Reading the interface of a minibinder for the ribonuclease P protein

The target is the protein component of ribonuclease P from Cyanophyceae, part of the enzyme that trims precursor tRNAs.

Target sequence: MSLARQYRLRSPKAFTQVYRAGKRAGARCLAIKALKLPEQAQSGCSGSRFGISISRKVSKKAVVRNRIKRQIRAALRSLLPQVQAGWQVVISVRSAGAACQYDEFLRELEKLLAKLEVIDGRP

The site spans helices, strands and loops, and is rich in arginine and lysine. The binder has 85 residues and starts without a reliably modelled position on the target.

Starting binder: DEDDDFEFDPEAIAYGLLSEEEEENVEPFKYKQTKKSVFIVLYNKKTDSFVFFYLDLKTGNYFLKKNLSKKEALKLFKKYIKKDQ

Predicted starting complex, target first:
């Protein structure tokens, strides 16, 4: 199941801005970059948006990359109620992530987002 | 190293521009990246149609066209690669 459109990064500029200016946190399966937008640039839906990046280096098989995307989206949906306003986040899957499962993605995503203050620091 | 985790991923950008249903049903078909640009064709297995995506790596300007036949998508792919020269 895909994320609702309001929670998705939708433009190349948004991805580029996060890559250039975002703060980084990393773990075994995942790494994130998160950029807090200025208040006047935030959308009316509190503006936090996410992109999921899986390099072909992680797996050349689209079936595998699509499975991982679905698992990360599901994990992210469970965390959405805790997400603070105004963030743009790129979630990148590391090489080890090809062998990771939903529970690992959820735990890592929660930890990384909390570290960068994208979510409330209380689990 | 750690910064390698965020290598430019044009497919992620293309997928971000798709609807929820499209994103669930597309798979890669063709990919080319030059120093300047990226050219992607995706196949939507639910609709049996194709998506063409072009991205200018310097400016971030892009072009996306959906619901193409295979022939149309490949024509755009070749056209945009020629324009990039």
């Amino acid at each position: 199941m895909s994320l609702a459109r309001q929670y998705r990064l939708r433009s190349p500029k948004a991805f580029t801005q996060v890559y250039r200016a975002g703060k980084r946190a990393g773990a075994r399966c995942l790494a994130i970059k998160a950029l807090k937008l200025p208040e006047q640039a935030q959308s009316g839906c509190s503006g936090s948006r996410f992109g999921i990046s899986i390099s072909r280096k992680v797996s050349k098989k689209a079936v595998v990359r699509n499975r991982i995307k679905r698992q990360i989206r599901a994990a992210l949906r469970s965390l959405l109620p805790q997400v603070q306003a105004g963030w743009q986040v790129v979630i990148s899957v590391r090489s080890a992530g090809a062998a990771c499962q939903y529970d690992e993605f959820l735990r890592e995503l929660e930890k990384l987002l909390a570290k960068l203050e994208v979510i409330d620091g209380r689990p | 190293d750690e910064d390698d985790d965020f290598e430019f991923d044009p497919e992620a950008i293309a997928y971000g521009l798709l609807s929820e249903e499209e994103e669930e049903n597309v798979e890669p078909f063709k990919y080319k990246q030059t120093k300047k640009s990226v050219f992607i064709v995706l196949y939507n297995k639910k609709t049996d149609s194709f998506v063409f995506f072009y991205l200018d790596l310097k400016t971030g300007n892009y072009f996306l066209k959906k619901n193409l036949s295979k022939k149309e998508a490949l024509k755009l792919f070749k056209k945009y690669i020629k324009k990039d020269q």

Every structure and binding effect here is computed, not measured. Each variant is built on, and compared with, the best design so far, called the baseline.

Could G16N cost the binder some of its grip? Prediction: no, the grip tightens. The binder now settles into a defined position, with Asn16 in its first helix against the target's Phe15. Asparagine plausibly supplies a contact surface that glycine, with no side chain, cannot. G16N enters the baseline.

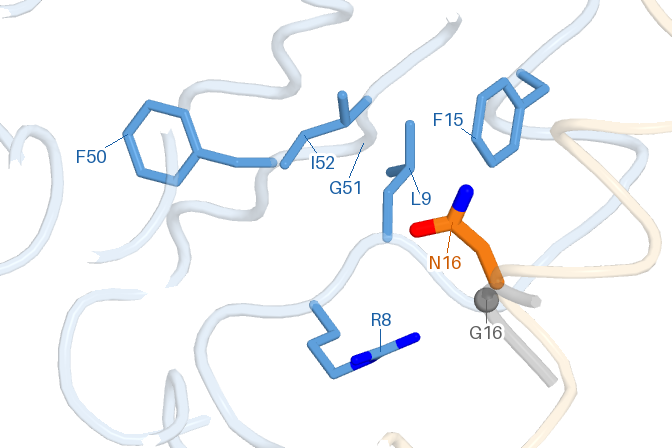
G16N near target Arg8, Leu9, Phe15, Phe50, Gly51 and Ile52, with the old side chain gray, the new one orange and the target's residues blue. In every panel, a dashed line is a polar contact in that particular model; the text follows the consensus of the predictions, so the two can differ.

Is the D5P variant worse at binding than the baseline? Prediction: no, it is better. In the binder's opening loop, Pro5 gives up the aspartate's salt bridges to target Arg24 and Arg94, but still rests against Ala31 and Arg94 and keeps the backbone hydrogen bond to Ser92. A nonpolar side chain may suit this spot better than a charge. D5P is kept.

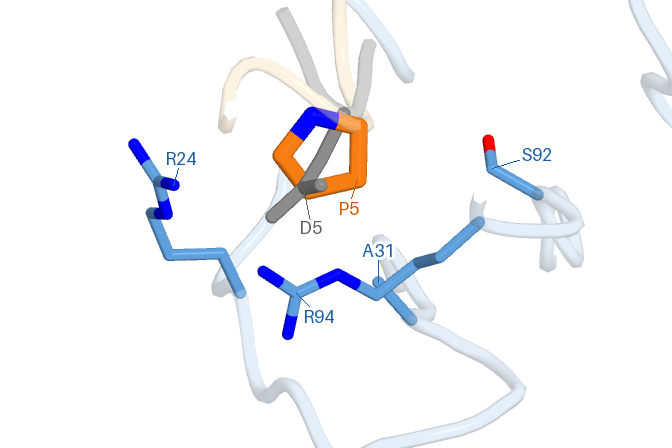
D5P with target Arg24, Ala31, Ser92 and Arg94.

Would E23V strengthen the binder's grip? Prediction: no, it weakens it greatly. Glu23, in the binder's second helix, forms salt bridges with target Arg8, Lys69 and Arg73, whereas the short, uncharged valine only grazes Arg73. The binder's Glu20 also loses its links to target Leu3 and Arg8. This pose appears to depend on acids meeting that basic cluster.

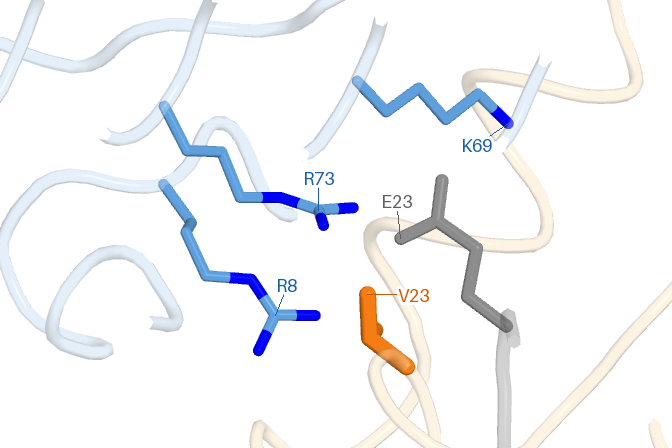
E23V with target Arg8, Lys69 and Arg73.

Should I prioritize Y15E/E20D when choosing binders to make? Prediction: no, binding falls. The binder's Glu15 gains a salt bridge to target Lys69, which tyrosine only brushed. Asp20, however, keeps just the bridge to Arg8, losing the glutamate's contacts with target Ser2, Leu3 and Arg73. Its shorter reach may be the cost, though the two changes are not separated.

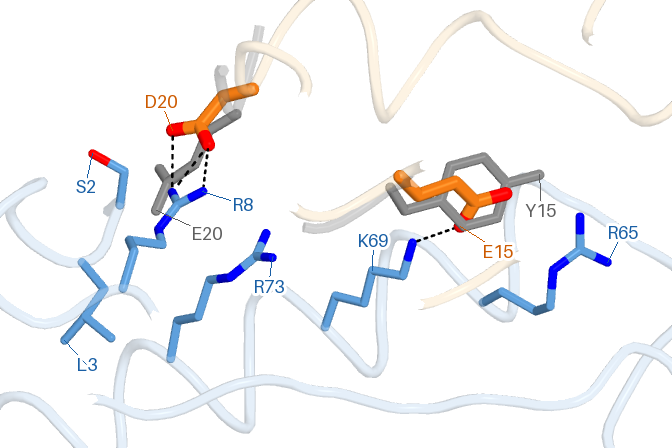
Y15E/E20D with target Ser2, Leu3, Arg8, Arg65, Lys69 and Arg73.

Could E11D loosen the binder's hold? Prediction: yes, it loosens. Either acid at this first-helix position makes only glancing contact with target Arg56. Elsewhere, new hydrogen bonds appear, while the binder's Asn16 and Glu20 lose packing against target Gly51 and Arg73, respectively. These mixed shifts offer no clear explanation.

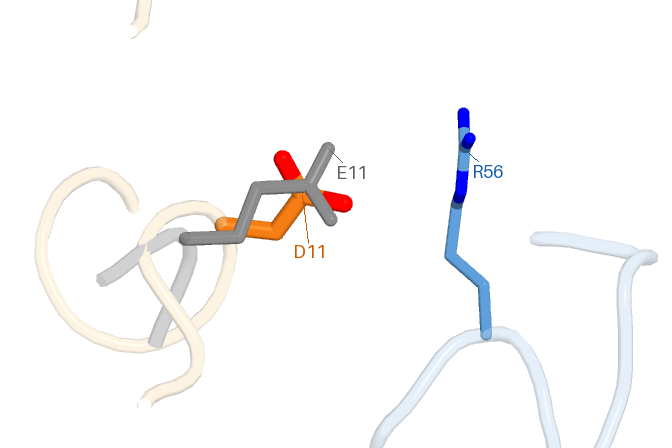
E11D with target Arg56.

Does E2D/L17M bind worse than the baseline? Prediction: no, it binds better. Binder position 2 has no lasting target contact either way. Met17, in the first helix, keeps leucine's contact with target Pro12 but drops the one with Arg10, and the binder's Phe6 gains a backbone hydrogen bond to target Lys33. That bond may help, but neither change can be credited alone. Both are carried forward.

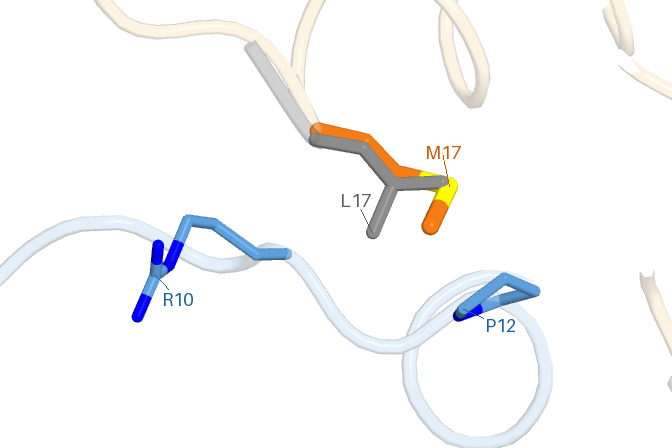
L17M with target Arg10 and Pro12.

Would F8H/E23L/L55P tighten the grip? Prediction: no, it weakens sharply. The binder can no longer be placed reliably. The changes remove the binder's Phe8 from against target Tyr19, take away Glu23's salt bridges, and put proline into the third strand, where it could disrupt backbone hydrogen bonding. Any of these might contribute.

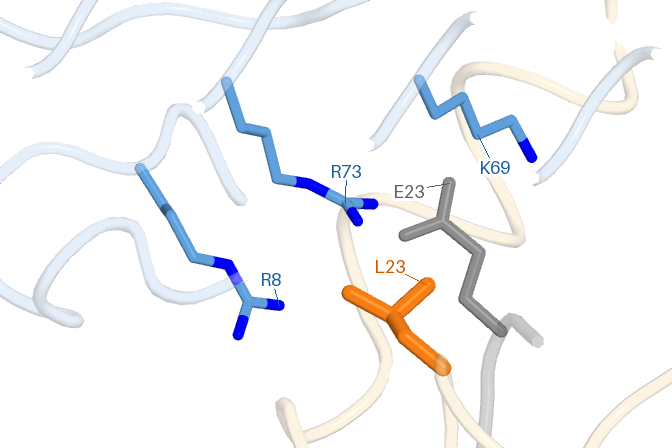
E23L with target Arg8, Lys69 and Arg73.

Is K58Y worth prioritizing? Prediction: not particularly, as binding is about unchanged. Lys58, in a binder loop, only skims target Arg20, and tyrosine finds no stable partner. The position seems too peripheral for this swap to matter, and the baseline stands.

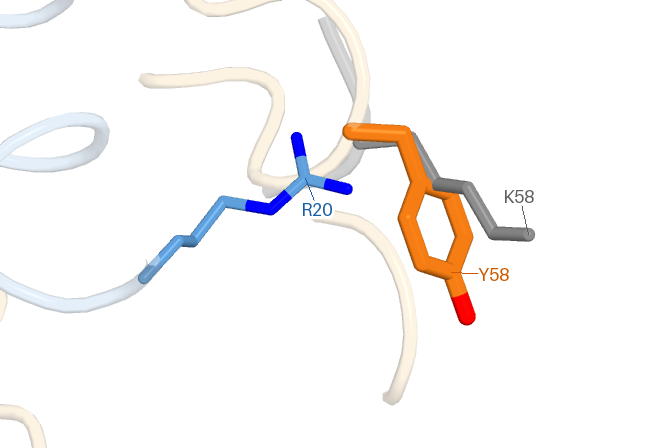
K58Y with target Arg20.

Could E23V cost the current baseline some of its grip? Prediction: yes, a great deal. The salt bridges to target Arg8, Lys69 and Arg73 vanish again, leaving valine in faint contact with Asn66. New contacts, including a bridge from the binder's Glu11 to target Arg65, apparently cannot compensate.

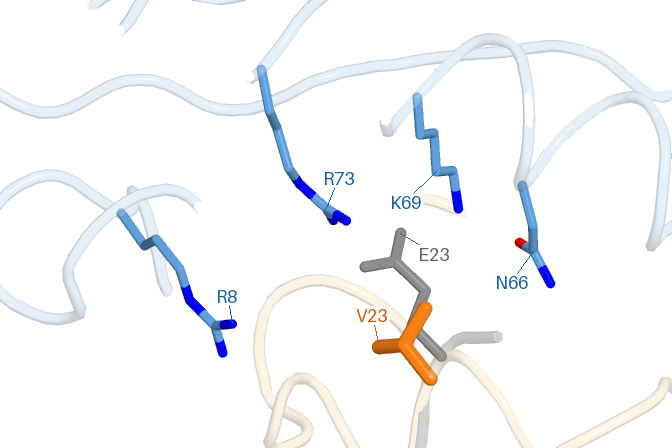
E23V with target Arg8, Asn66, Lys69 and Arg73.

Is the P5G variant a poorer binder than the baseline? Prediction: yes, it is poorer. Glycine loses proline's packing against target Ala31 and Arg94 and the backbone hydrogen bond to Ser92. The binder's Asp3 also lets go of target Arg94 and Ser95. Without a side chain here, the loop is probably less well seated.

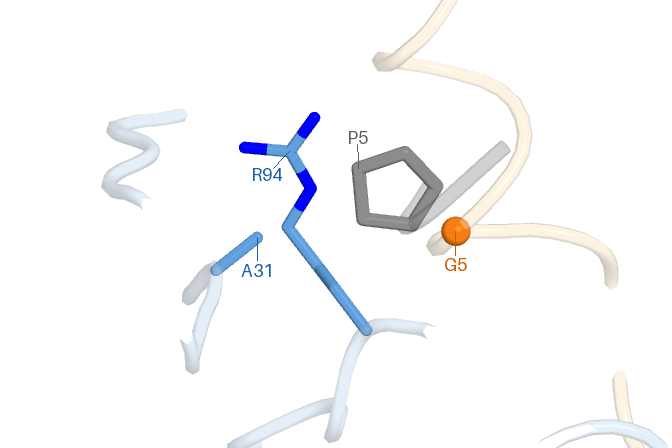
P5G with target Ala31 and Arg94.

Would E20D/I81V strengthen binding? Prediction: no, it weakens it. Position 81, in the binder's third helix, stays clear of the target. Asp20 again retains the bridge to target Arg8 while losing Ser2, Leu3 and Arg73. The repeated pattern suggests that this pose needs glutamate's length, although I81V is not tested alone.

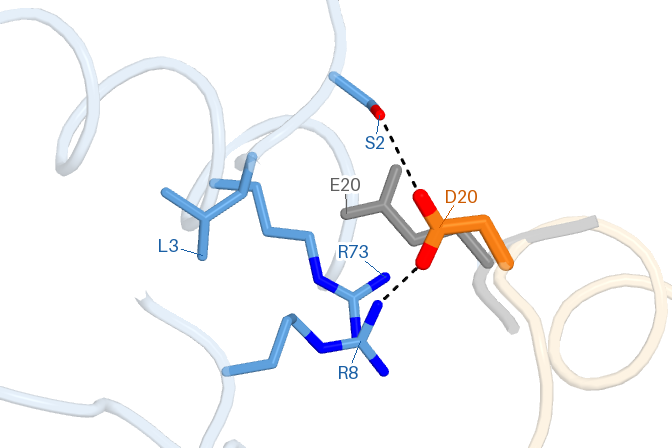
E20D with target Ser2, Leu3, Arg8 and Arg73.

Should I put E7K/Y15E/Y62H high on my list? Prediction: yes, binding rises. The binder's Lys7 forfeits a salt bridge to target Lys57 and merely brushes Tyr19, while His62 touches target Pro12 as tyrosine did. The binder's Glu15 now bridges to target Arg56 and Lys69. That charge pairing is a plausible source of the gain, this time with Glu20 intact, but it is not isolated. All three changes join the baseline.

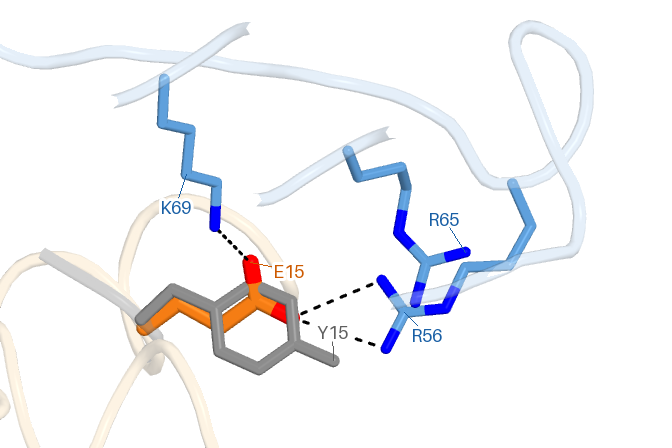
Y15E with target Arg56, Arg65 and Lys69.

Could F8P/E23V cost the binder some grip? Prediction: no, the grip tightens. The binder's Pro8 lies against target Tyr19 as phenylalanine did. Val23 loses the glutamate's salt bridges and only grazes target Ala62, Arg65 and Asn66, but the interface rearranges. The binder's Asp9 moves its hydrogen bond from target Ser53 to Ser55, its Glu15 pairs with Arg65, and its Glu20 now engages Asn66, Arg70 and Arg73.

Since E23V alone is predicted to be very costly in earlier baselines, F8P or the intervening changes probably allow a pose that no longer needs Glu23. Both changes are kept.

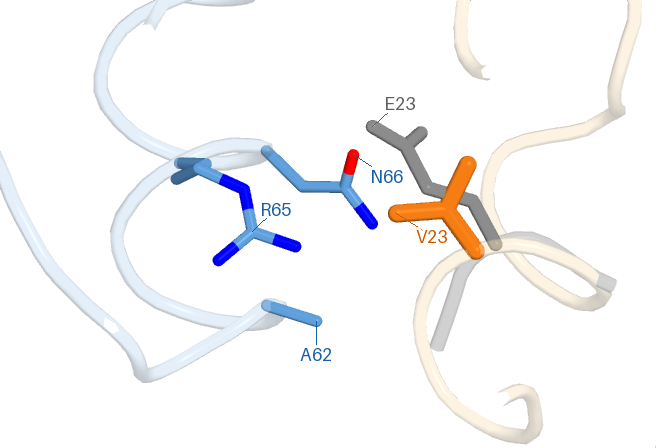
E23V with target Ala62, Arg65 and Asn66, the old binder laid onto the new pose.

Is the D9K variant worse at binding than the baseline? Prediction: no, they are comparable. In this binder loop, lysine loses aspartate's hydrogen bond to target Ser55 and only skims Tyr19 and Ser53, while the binder's Asp3 gains contact with target Lys57. The Ser55 bond seems dispensable, but D9K is not adopted.

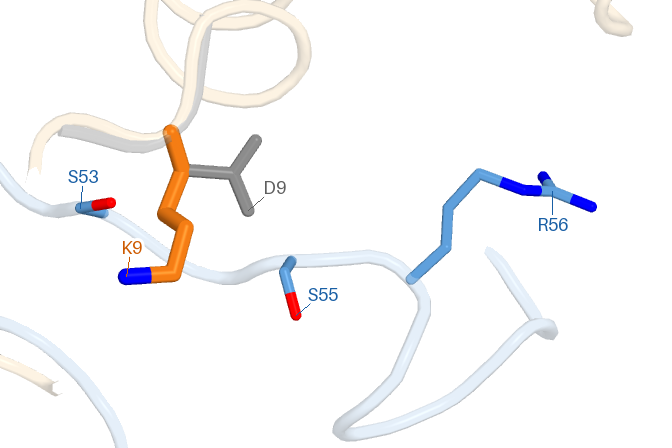
D9K with target Ser53, Ser55 and Arg56.

Would D9S/F53M improve the grip? Prediction: no, it weakens it. The binder's Ser9 also loses target Ser55, and Met53 in its third strand no longer contacts target Pro12 as phenylalanine did. The binder's Pro5 slips off target Ala31 and Ser92 as well. Because D9K is tolerated, the lost aromatic ring is the likelier cause, though this remains an inference.

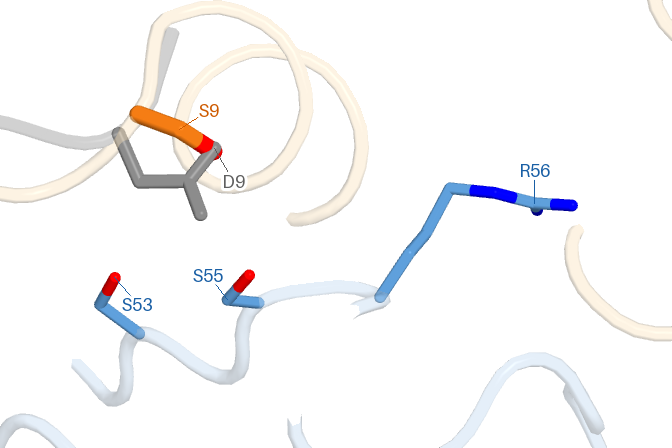
D9S with target Ser53, Ser55 and Arg56.

Should I prioritize E20D/K32L/Q33E? Prediction: there is no particular reason to, as binding is much the same. Binder positions 32 and 33, in the first strand, have no lasting target contacts. Asp20 loses target Arg70 but keeps Asn66 and the bridge to Arg73. The rearranged pose may accommodate a shorter acid better than the earlier one. The baseline stays.

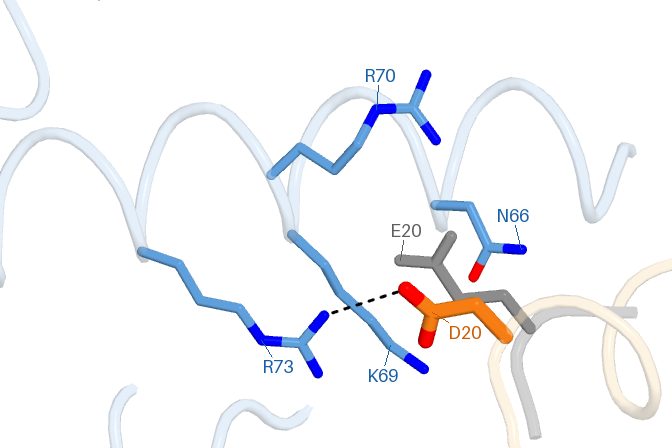
E20D with target Asn66, Lys69, Arg70 and Arg73.

Could P5V/T59L loosen the grip? Prediction: no, it stays about as before. The binder's Val5 preserves proline's contacts with target Ala31, Ser92 and Arg94, and its Leu59, like threonine, only brushes target Lys13 and Thr16. A compact nonpolar side chain seems sufficient at position 5. Neither change is carried forward.

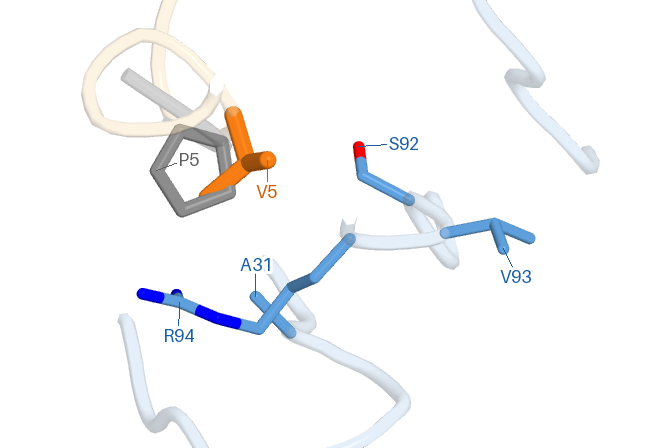
P5V with target Ala31, Ser92, Val93 and Arg94.

Is D3Q/F6K/E20T worse at binding than the baseline? Prediction: yes, far worse. No dependable pose remains. In the baseline, the binder's Asp3 hydrogen-bonds to target Ser95, its Phe6 nestles among Arg24, Ala25, Ala31 and Lys33, and its Glu20 bridges to Arg70 and Arg73. Removing two acids and placing lysine among basic residues plausibly spoils both packing and charge matching, but the blame cannot be divided.

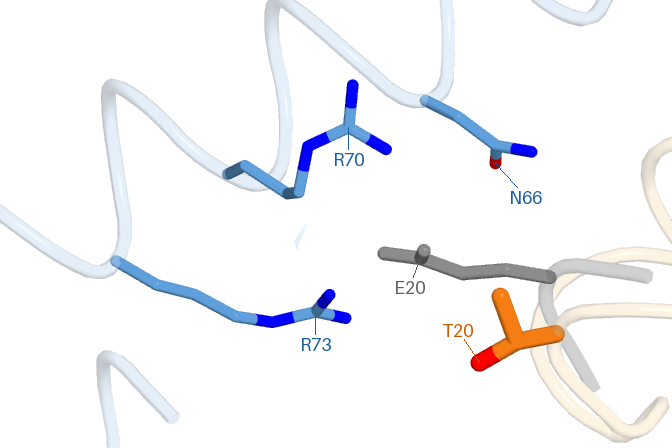
E20T with target Asn66, Arg70 and Arg73, the variant laid onto the earlier design's pose.

The best design is therefore the F8P/E23V variant, which carries E2D/D5P/E7K/F8P/Y15E/G16N/L17M/E23V/Y62H relative to the start. It is predicted to bind far better than the starting binder, with a confidently modelled interface.

Final binder: DDDDPFKPDPEAIAENMLSEEEVENVEPFKYKQTKKSVFIVLYNKKTDSFVFFYLDLKTGNHFLKKNLSKKEALKLFKKYIKKDQ

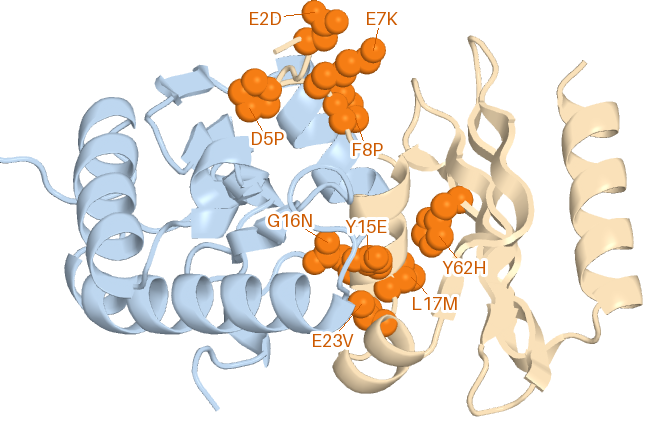
The whole final complex, with the target pale blue, the binder pale orange and side chains that differ from the start as orange spheres.

The predictions favor a binder that combines snug packing with well-placed acids. Along the target's strands, they favor a compact nonpolar residue at binder position 5, proline or valine, against Ala31 and Arg94, with a backbone hydrogen bond to Ser92. Next to it, the binder's Phe6 sits among target Arg24, Ala25, Ala31 and Lys33, and its Pro8 meets Tyr19.

At the target's Pro12 and Phe15, the favored design uses Asn16 to contact Phe15 and hydrogen-bond to the backbone of target Ile52. The binder's Ile13, Met17, Phe53 and His62 supply hydrophobic or ring surfaces around Pro12. Facing the target's basic helix, the predictions favor acids: binder Glu15 for Arg65, and binder Glu20 for Arg70 and Arg73, with aspartate at 20 tolerated only in the final pose.

They argue against glycine at binder positions 5 and 16 and, less certainly because the changes come in groups, against replacing Phe6 or Phe53 or removing the charge at 20. Position 23 depends on context: avoid losing its glutamate while it bridges target Arg8, Lys69 and Arg73, since valine is favored only in the rearranged interface.